# An antibody Fv against an archaeal DUF4258 protein

## The starting design

The target is a DUF4258 domain-containing protein from an uncultured archaeon.

Target sequence: MKIIFTNHAKVKFKILERHGFKITEDHIKETVENPASKTHGRKDRLIMQRPFDDTHMLRVICEVESNDNVKVIMFYPARRDRYEN

Starting Fv: VH: QVQLVQSGAEVKKPGSSVKVSCKASGGNFRNYLISWVRQAPGQGLEWMGGIIVIADTANYAQKFQGRVTITADESTSTAYMELSSLRSEDTAVYYCARENIGSDDYSDPLDGHPDIWGQGTTVTVSS VL: QSALTQPASVSASPGQSITISCTGTSSDIGRDNFVSWYQQHPGKAPKLLIFDVSKRPSGVSHRFSGSKSGNTASLTISGLQAEDEADYYCSSFDSFPEVVFGTGTKVTVL

Backbone model:
């Protein structure tokens, strides 16, 4: 499995850090490789989730390309008590 | 399609508080980062803070820490900014702006920037 | 930290090109691609022109372009038109946990 980030991913890490979420590439990779929850969305996209802290999940939206590649489309923190499912 | 509509102009006395609303339509509000930016008469833009709605987590500029509270209500698709202990220097136009920060349903685009702005709310603080 | 420094005003005739600078006061522009530019006409909300230093949102004229070198970002308006008369602001958050706007530049079309 090869995980591919979009060009905008660097800006996204910084925006989230501004709001107190020090999310790293390793957090993203762990969520993709070992999700606590995996659901299907539109356009053959996957929504993968893993607890990030006591209050928030890390959500990763990705596309599985042919063969080994997993393209990370979007990631963000979400409230566990509202969005863990 | 996405629109942000802000509450109307307010006149306030020093020492009071103001709460400005920013109602979103035409999109998926829970996926927004709502930022608040103000502009005093004849002055530039000043960032006050913002909220990641789906995370229910706000951040504030240090200048406003302790006086500003930013909240969001998903049931009404409305963000709020409340500024307390008002002074004449707080006289300004207050803007909300959104960018997409999250998506459960893959609405495009997923790489958002503050591309949609409210019309602004004039707050005048005078004795 | 203080606002990013911009020239107070720039003027030129229709058809000419202008460049607006945006300079950080410390380590705020130089390392990463987080610079945005906004246009604001009188009485209106700001409109995003450029993000990530040089990228244009859909619907923004190719006459607007952005770049950076060192600790200075630049917005270039080529083929200046009357409707380009407005205030222009840069923003960044490279060196801060906060968003910082530039001091603003009034563009006058002569």
């Amino acid at each position: 499995m090869k995980i591919i980030f979009t060009n905008h991913a660097k800006v996204k890490f910084k925006i989230l850090e501004r709001h107190g979420f020090k999310i790293t590439e390793d957090h993203i990779k762990e969520t993709v490789e070992n999700p606590a929850s995996k659901t299907h969305g539109r356009k053959d996209r996957l929504i993968m989730q893993r607890p990030f802290d006591d209050t928030h999940m890390l959500r990763v939206i990705c596309e599985v390309e042919s063969n080994d590649n997993v393209k990370v489309i979007m990631f963000y923190p979400a409230r566990r008590d509202r969005y863990e499912n | 399609q996405v629109q942000l509509v802000q509450s109307g102009a307010e006149v306030k006395k020093p020492g009071s508080s103001v709460k400005v609303s920013c109602k979103a339509s035409g999109g998926n509000f829970r996926n927004y980062l709502i930022s608040w930016v103000r502009q005093a008469p004849g002055q530039g833009l000043e960032w006050m803070g913002g909220i990641i709605v789906i995370a229910d987590t706000a951040n504030y500029a240090q200048k406003f820490q302790g006086r500003v509270t930013i909240t969001a209500d998903e049931s009404t698709s409305t963000a709020y900014m409340e500024l307390s202990s008002l002074r004449s220097e707080d006289t300004a136009v207050y803007y909300c702006a959104r960018e997409n920060i999250g998506s459960d349903d893959y609405s495009d685009p997923l790489d958002g920037h503050p591309d949609i702005w409210g019309q602004g709310t004039t707050v005048t603080v005078s004795s | 930290q203080s606002a990013l420094t911009q020239p107070a005003s720039v003027s030129a005739s229709p058809g000419q090109s202008i460049t607006i600078s945006c300079t950080g006061t410390s380590s705020d522009i130089g390392r990463d691609n987080f610079v945005s530019w906004y246009q604001q006409h009188p009485g209106k909300a700001p409109k995003l022109l450029i993000f990530d230093v040089s990228k244009r949102p859909s619907g923004v004229s190719h006459r607007f372009s952005g770049s950076k070198s060192g600790n200075t970002a630049s917005l270039t308006i080529s083929g200046l038109q009357a409707e380009d008369e407005a205030d222009y602001y840069c923003s960044s958050f490279d060196s801060f946990p906060e968003v910082v706007f530039g001091t603003g530049t009034k563009v006058t079309v002569l």

Numbering is sequential along each chain, and residues not marked heavy or light belong to the target. All structures and outcomes here come from computation, not experiment.

Heavy CDR-H2 lies across His19, Phe21, His56 and the strand from Tyr76 to Arg79, while heavy framework Glu74 hydrogen-bonds to Tyr83. The light chain meets the helix carrying Lys14, Ile15 and Arg18. Each trial mutates the parent sequence, the best design so far.

## CDR-H2 and the surrounding loops

Trial 1 pairs heavy Ala55→Arg with light Pro97→Val and is predicted to be harmful. Heavy Ala55 sits against Phe21 and Pro77, its backbone hydrogen-bonded to His56, while light Pro97 only grazes Arg18. The variant cannot be placed reliably, possibly because arginine overfills the alanine's space.

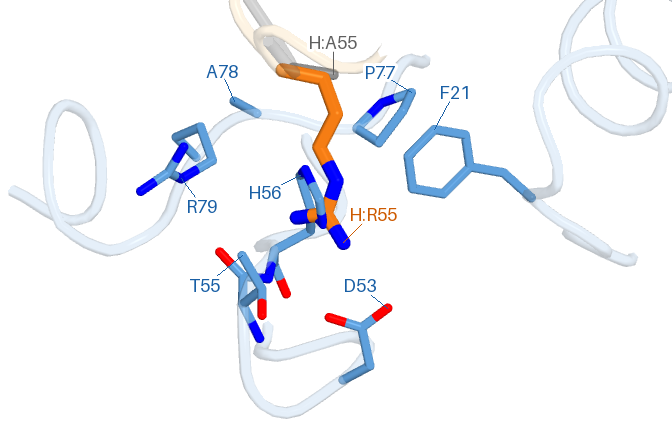
Heavy Ala55→Arg, overlaid on the parent pose near Phe21, His56 and Pro77, with the old side chain gray, the new one orange and target residues blue. In every panel, a dashed line is a polar contact in that particular model; the text follows the consensus of the predictions, so the two can differ.

Trial 2 makes heavy Gly50→Arg and Ile52→Leu, and predicted affinity is higher. Where glycine hardly reaches His19, arginine packs against it and forms a hydrogen bond. Heavy residue 52 moves from His19 to Pro77, and the pose shifts, giving heavy Glu74 a salt bridge to Arg79 but costing heavy Asp56 its bridge to Arg82. The pair may cover this patch more fully, and both mutations enter the parent sequence.

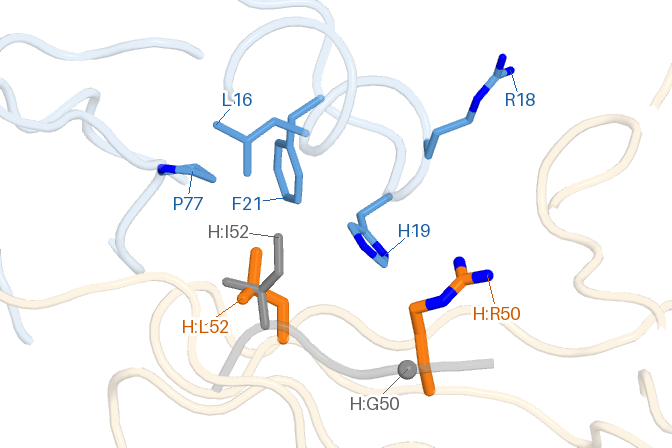
Heavy Gly50→Arg and Ile52→Leu with His19, Phe21 and Pro77.

In trial 3, heavy Thr57→Val and Asp105→Gln are predicted to be very harmful. Valine lacks the hydroxyl for threonine's hydrogen bond to His56, and glutamine lacks the charge for aspartate's salt bridge to Arg42. Either loss could explain why no dependable pose emerges.

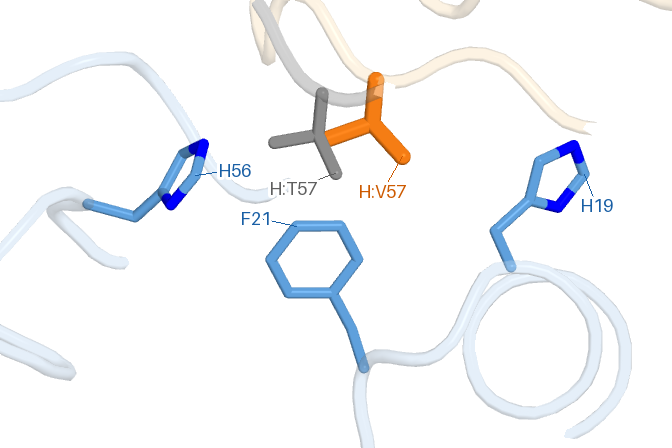
Heavy Thr57→Val with His19, Phe21 and His56.

Trial 4 combines heavy Leu110→Gly with light Arg31→Tyr, and predicted affinity is lower. Leucine's packing on Ile15 gives way to a faint touch on Lys12. Tyrosine removes a like-charge pairing with Arg18 but finds no stable contact, and heavy Arg50 loses its hydrogen bond to His19. Lost contact along the helix probably outweighs any relief from repulsion.

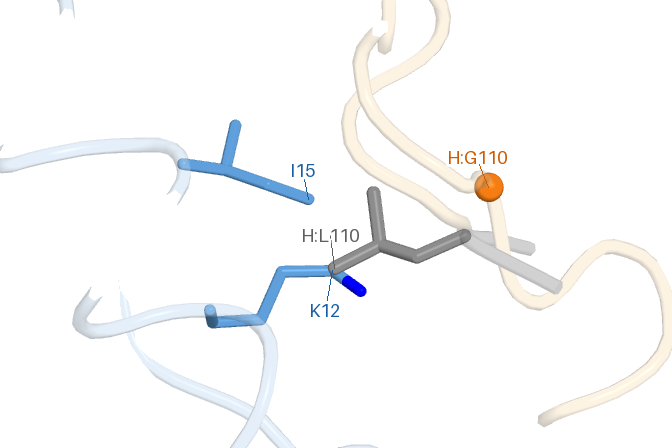
Heavy Leu110→Gly with Lys12 and Ile15.

Heavy Asp56→Tyr, in trial 5, leaves predicted affinity much lower. The ring keeps contact with Arg79 and adds Arg82, but heavy Glu74 loses its salt bridge to Arg79. These arginines appear to favor negative charge over extra packing.

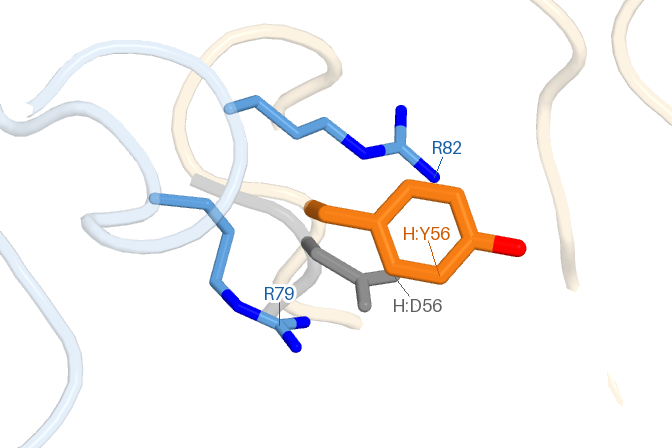
Heavy Asp56→Tyr with Arg79 and Arg82.

## CDR-H3 and CDR-H2 along the target's strands

Trial 6 introduces heavy Thr57→Asp and Tyr106→Asn, which are predicted to be very harmful. Aspartate keeps the contacts with Phe21 and His56, while asparagine gives up tyrosine's faint touch on Arg45 and Ile73. The binder shifts, and the backbone hydrogen bond between heavy Ile54 and Arg79 breaks, which may matter more than the local changes.

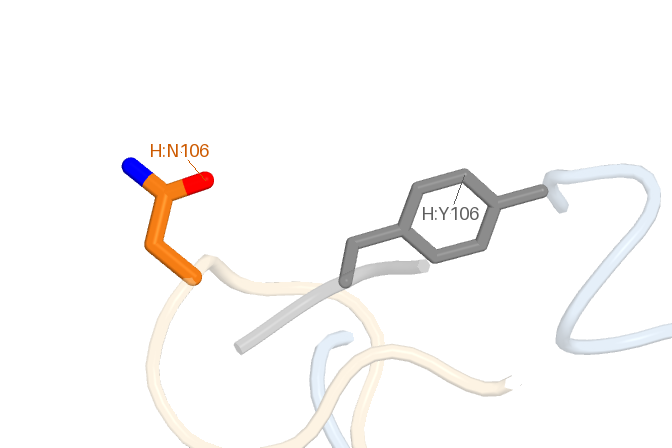
Heavy Tyr106→Asn, with the old binder overlaid on the new pose and no target residue near enough to draw.

Trial 7 introduces heavy Gly102→Ile and Tyr106→Phe, which are predicted to be helpful. Glycine only brushes Met74, whereas isoleucine packs against Tyr76. Phenylalanine settles onto Arg45 and Ile73, which tyrosine scarcely reaches. Added nonpolar contact is the likely reason, though the two contributions cannot be separated. Both are carried forward.

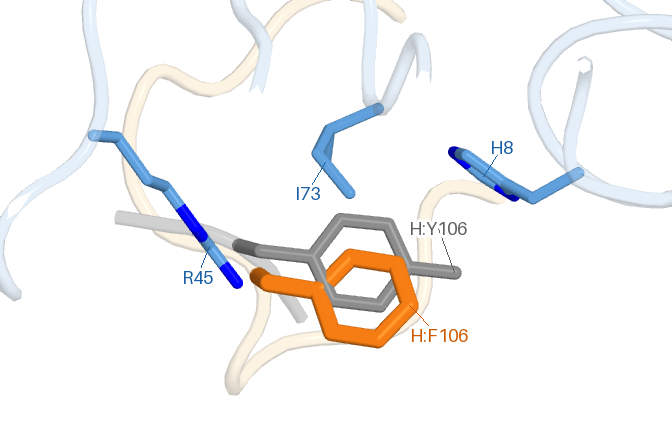
Heavy Tyr106→Phe with His8, Arg45 and Ile73.

Trial 8 repeats heavy Ala55→Arg and light Pro97→Val on the new parent sequence, and predicted affinity is much lower. Again there is no reliable pose. Light Pro97 has no stable target contact in this parent, so suspicion falls on the closely packed heavy Ala55, although proline could be shaping its own loop.

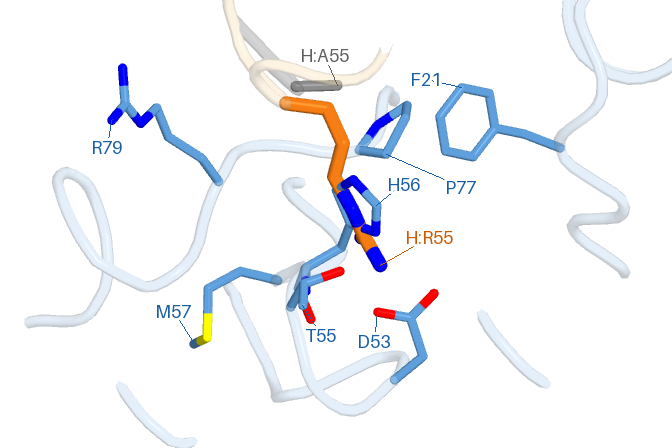
Heavy Ala55→Arg, overlaid on the parent pose near Phe21, His56, Pro77 and Arg79.

With heavy Ser103→Asp in trial 9, predicted affinity is higher. Both side chains only skim Met74, so the contacts do not explain the gain. Longer-range attraction to this arginine- and lysine-rich site is one possibility. The mutation joins the parent sequence.

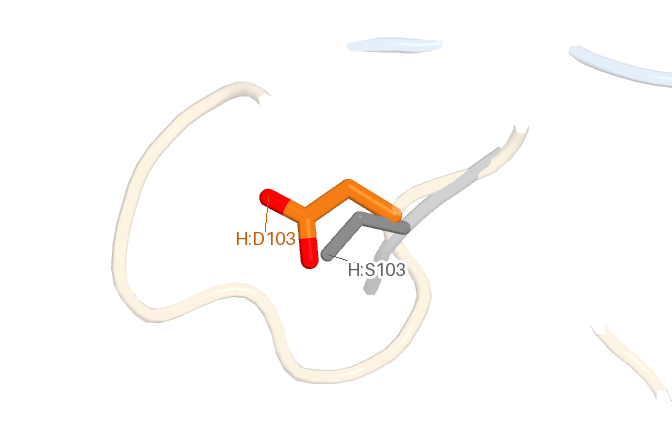
Heavy Ser103→Asp, with no target residue near enough to draw.

## CDR-H2 and the light chain around His19, His56 and Arg79

Trial 10, heavy Thr57→Ile, is predicted to be very harmful. Isoleucine packs against Phe21 and His56 but cannot make threonine's hydrogen bond, and neighboring heavy Asp56 loses the salt bridge it now has with Arg79. Nonpolar bulk seems a poor substitute for the hydroxyl.

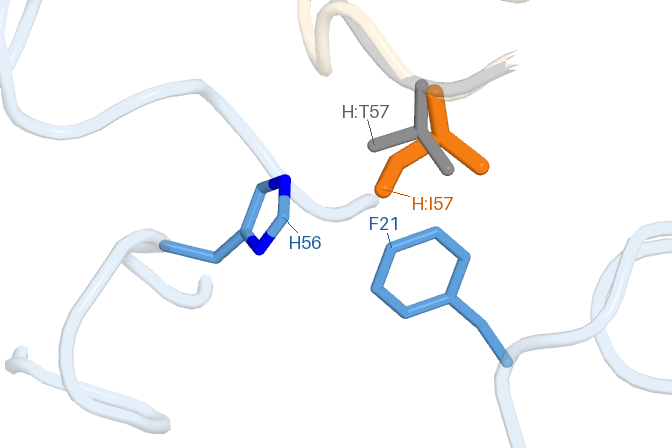
Heavy Thr57→Ile with Phe21 and His56.

In trial 11, heavy Arg50→Lys and Ile54→Ser give much lower predicted affinity. Lysine reproduces arginine's hydrogen bonds to His19 and the Arg18 backbone. Serine gains a hydrogen bond to the Pro77 backbone but loses isoleucine's packing on Tyr83, and heavy Glu74 also comes away from Tyr83. This points to the serine, though it is not tested alone.

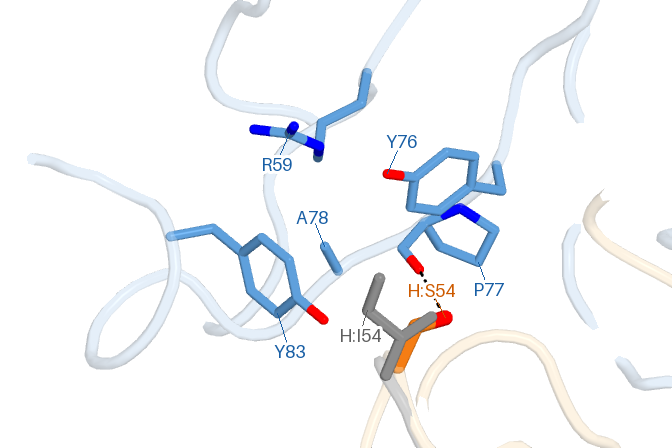
Heavy Ile54→Ser with Tyr76, Pro77 and Tyr83.

Trial 12 makes heavy Thr57→Asp by itself, and it is predicted to be very harmful. Contact with Phe21 remains, but the hydrogen bond to His56 goes. Aspartate fares poorly in trial 6 even with that bond intact, so this position probably needs a small, uncharged polar group.

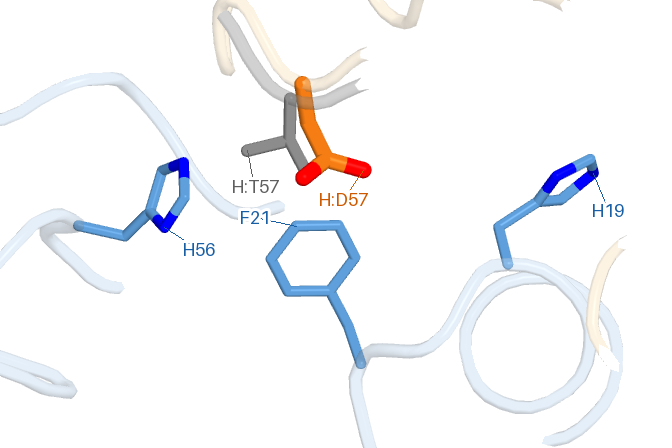
Heavy Thr57→Asp with His19, Phe21 and His56.

For heavy Pro109→Leu with light Phe96→Tyr, in trial 13, predicted affinity is lower. Leucine reaches His8, where proline has no lasting contact. Tyrosine, however, loses phenylalanine's packing on His19 and Gly20, and heavy Arg50 and light Arg31 lose contacts with Arg18. The added hydroxyl may fit poorly here.

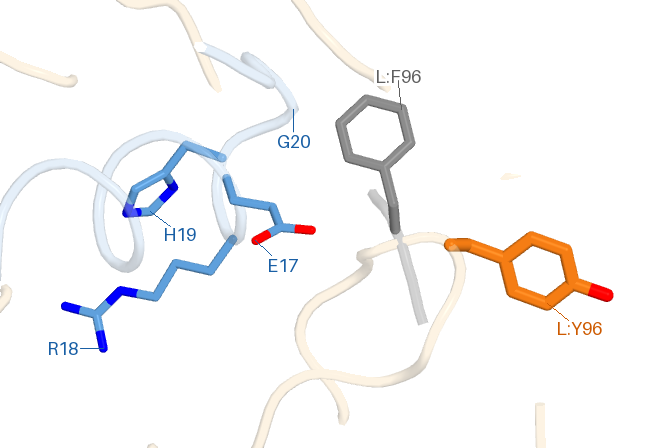
Light Phe96→Tyr with Arg18, His19 and Gly20.

Trial 14 reverses a charge with heavy Asp56→Lys and is predicted to be very harmful. Lysine still lies against Arg79, but the salt bridge is gone and heavy Ile54 loses Tyr83. As with tyrosine, losing the acid beside the target's arginines is the likely cause.

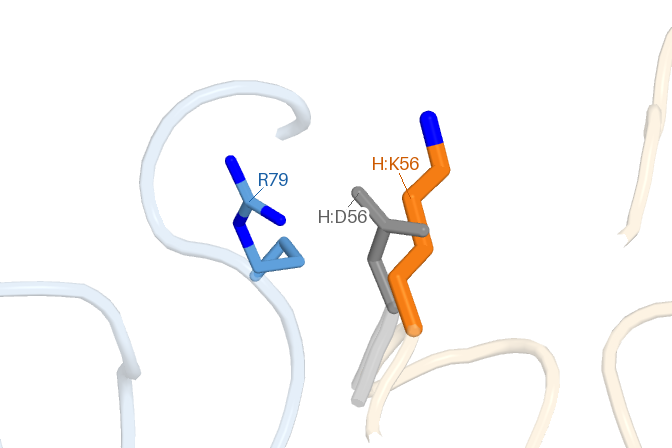
Heavy Asp56→Lys with Arg79.

Heavy Leu52→Ser and Ile101→Thr, in trial 15, make predicted affinity much lower. In the parent sequence, leucine rests on Phe21 and Pro77, while isoleucine hydrogen-bonds to Lys12 through its backbone. The variant has no trustworthy pose. Threonine could in principle keep a backbone bond, so lost leucine packing is the more plausible cause.

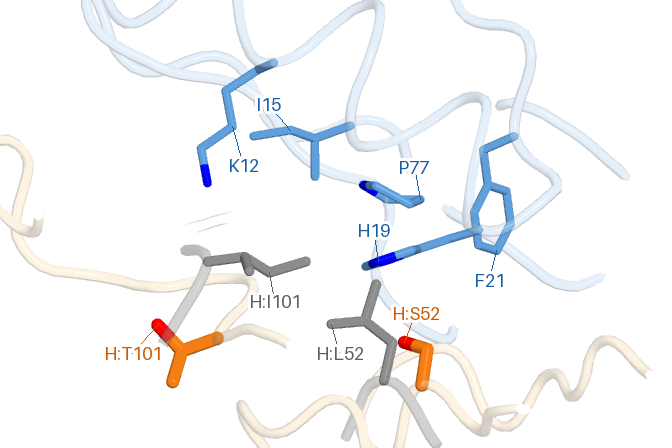
Heavy Leu52→Ser and Ile101→Thr with Lys12, Ile15, Phe21 and Pro77.

Trial 16, heavy Ala55→Glu, is predicted to be very harmful. Alanine's fit against Phe21 and Pro77 gives way to an uncertain pose. Since long side chains of either charge fare poorly here, space is probably the limit.

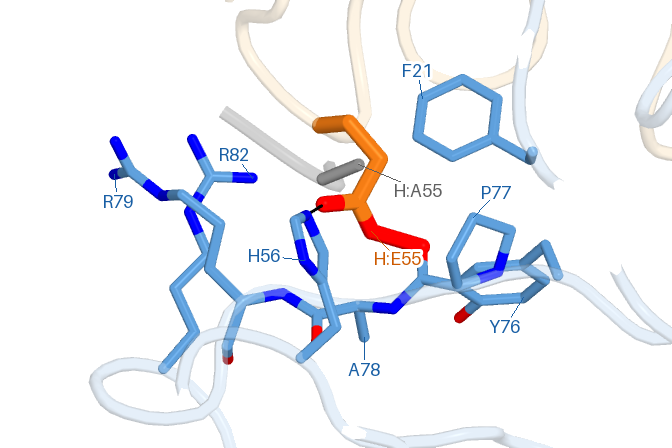
Heavy Ala55→Glu with Phe21, His56, Pro77 and Arg79.

Trial 17 combines heavy Asn59→Asp and Ser107→Ile, with much lower predicted affinity. The asparagine only grazes His19, the serine has no consistent contact, and the variant cannot be placed with confidence. The contacts offer no explanation.

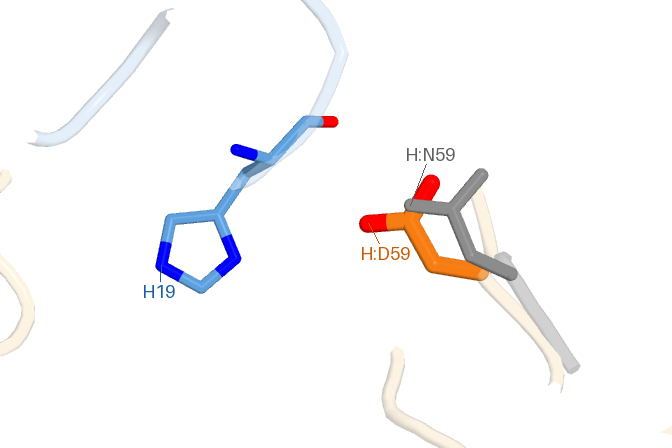
Heavy Asn59→Asp, overlaid on the parent pose near His19.

In trial 18, heavy Arg50→Tyr and light Asp32→Leu are predicted to be very harmful. Tyrosine packs on His19 without arginine's hydrogen bonds, and leucine drops aspartate's salt bridge to Arg18. The pose shifts, and light Phe34 leaves Lys14. Both lost polar links may contribute.

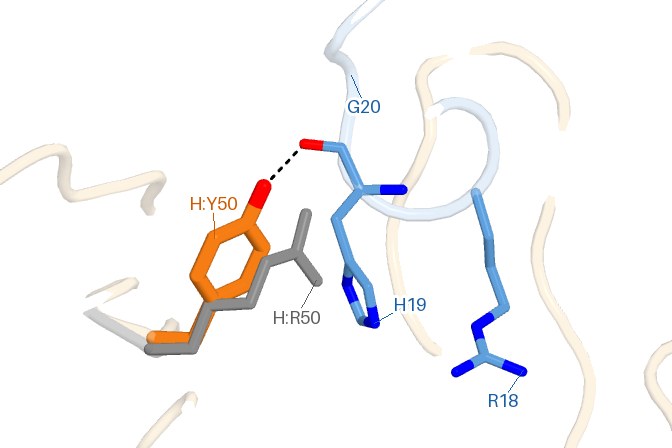
Heavy Arg50→Tyr with Arg18, His19 and Gly20.

## The resulting complex

The best design comes from trial 9 and carries heavy Gly50→Arg, Ile52→Leu, Gly102→Ile, Ser103→Asp and Tyr106→Phe. Its predicted affinity is much higher than the starting design's, and its interface is modelled with confidence.

Final Fv: VH: QVQLVQSGAEVKKPGSSVKVSCKASGGNFRNYLISWVRQAPGQGLEWMGRILVIADTANYAQKFQGRVTITADESTSTAYMELSSLRSEDTAVYYCARENIIDDDFSDPLDGHPDIWGQGTTVTVSS VL: QSALTQPASVSASPGQSITISCTGTSSDIGRDNFVSWYQQHPGKAPKLLIFDVSKRPSGVSHRFSGSKSGNTASLTISGLQAEDEADYYCSSFDSFPEVVFGTGTKVTVL

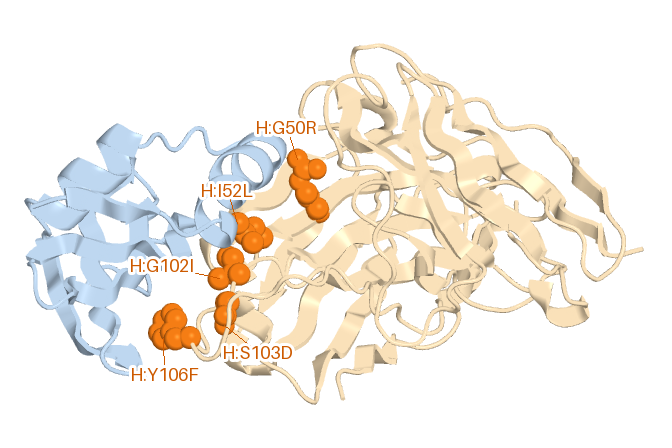
The final complex, with the target pale blue, the binder pale orange and side chains that differ from the start as orange spheres.

## What the target wants

The predictions favor a close-fitting CDR-H2. The clearest preferences are a small heavy Ala55 against Phe21 and Pro77, a neutral heavy Thr57 hydrogen-bonding to His56, and an acidic heavy Asp56 beside Arg79. Heavy Asp103 is also favored, for unclear reasons.

Paired mutations suggest a long hydrogen-bond donor at heavy 50 for Arg18 and His19. They also support nonpolar side chains at heavy 52 (on Phe21 and Pro77), heavy 54 (Tyr76 and Tyr83), heavy 102 (Met74 and Tyr76), heavy 106 (Arg45) and light 96 (His19 and Gly20). Heavy Glu74, heavy Asp105 and light Asp32 supply further salt bridges to the target's arginines.

The predictions disfavor long charged side chains at heavy 55, loss of the acid at heavy 56, and nonpolar or charged replacements at heavy 57. Negative charge is no general remedy on this basic surface, since acids at heavy 55 and 57 are both predicted to be very harmful.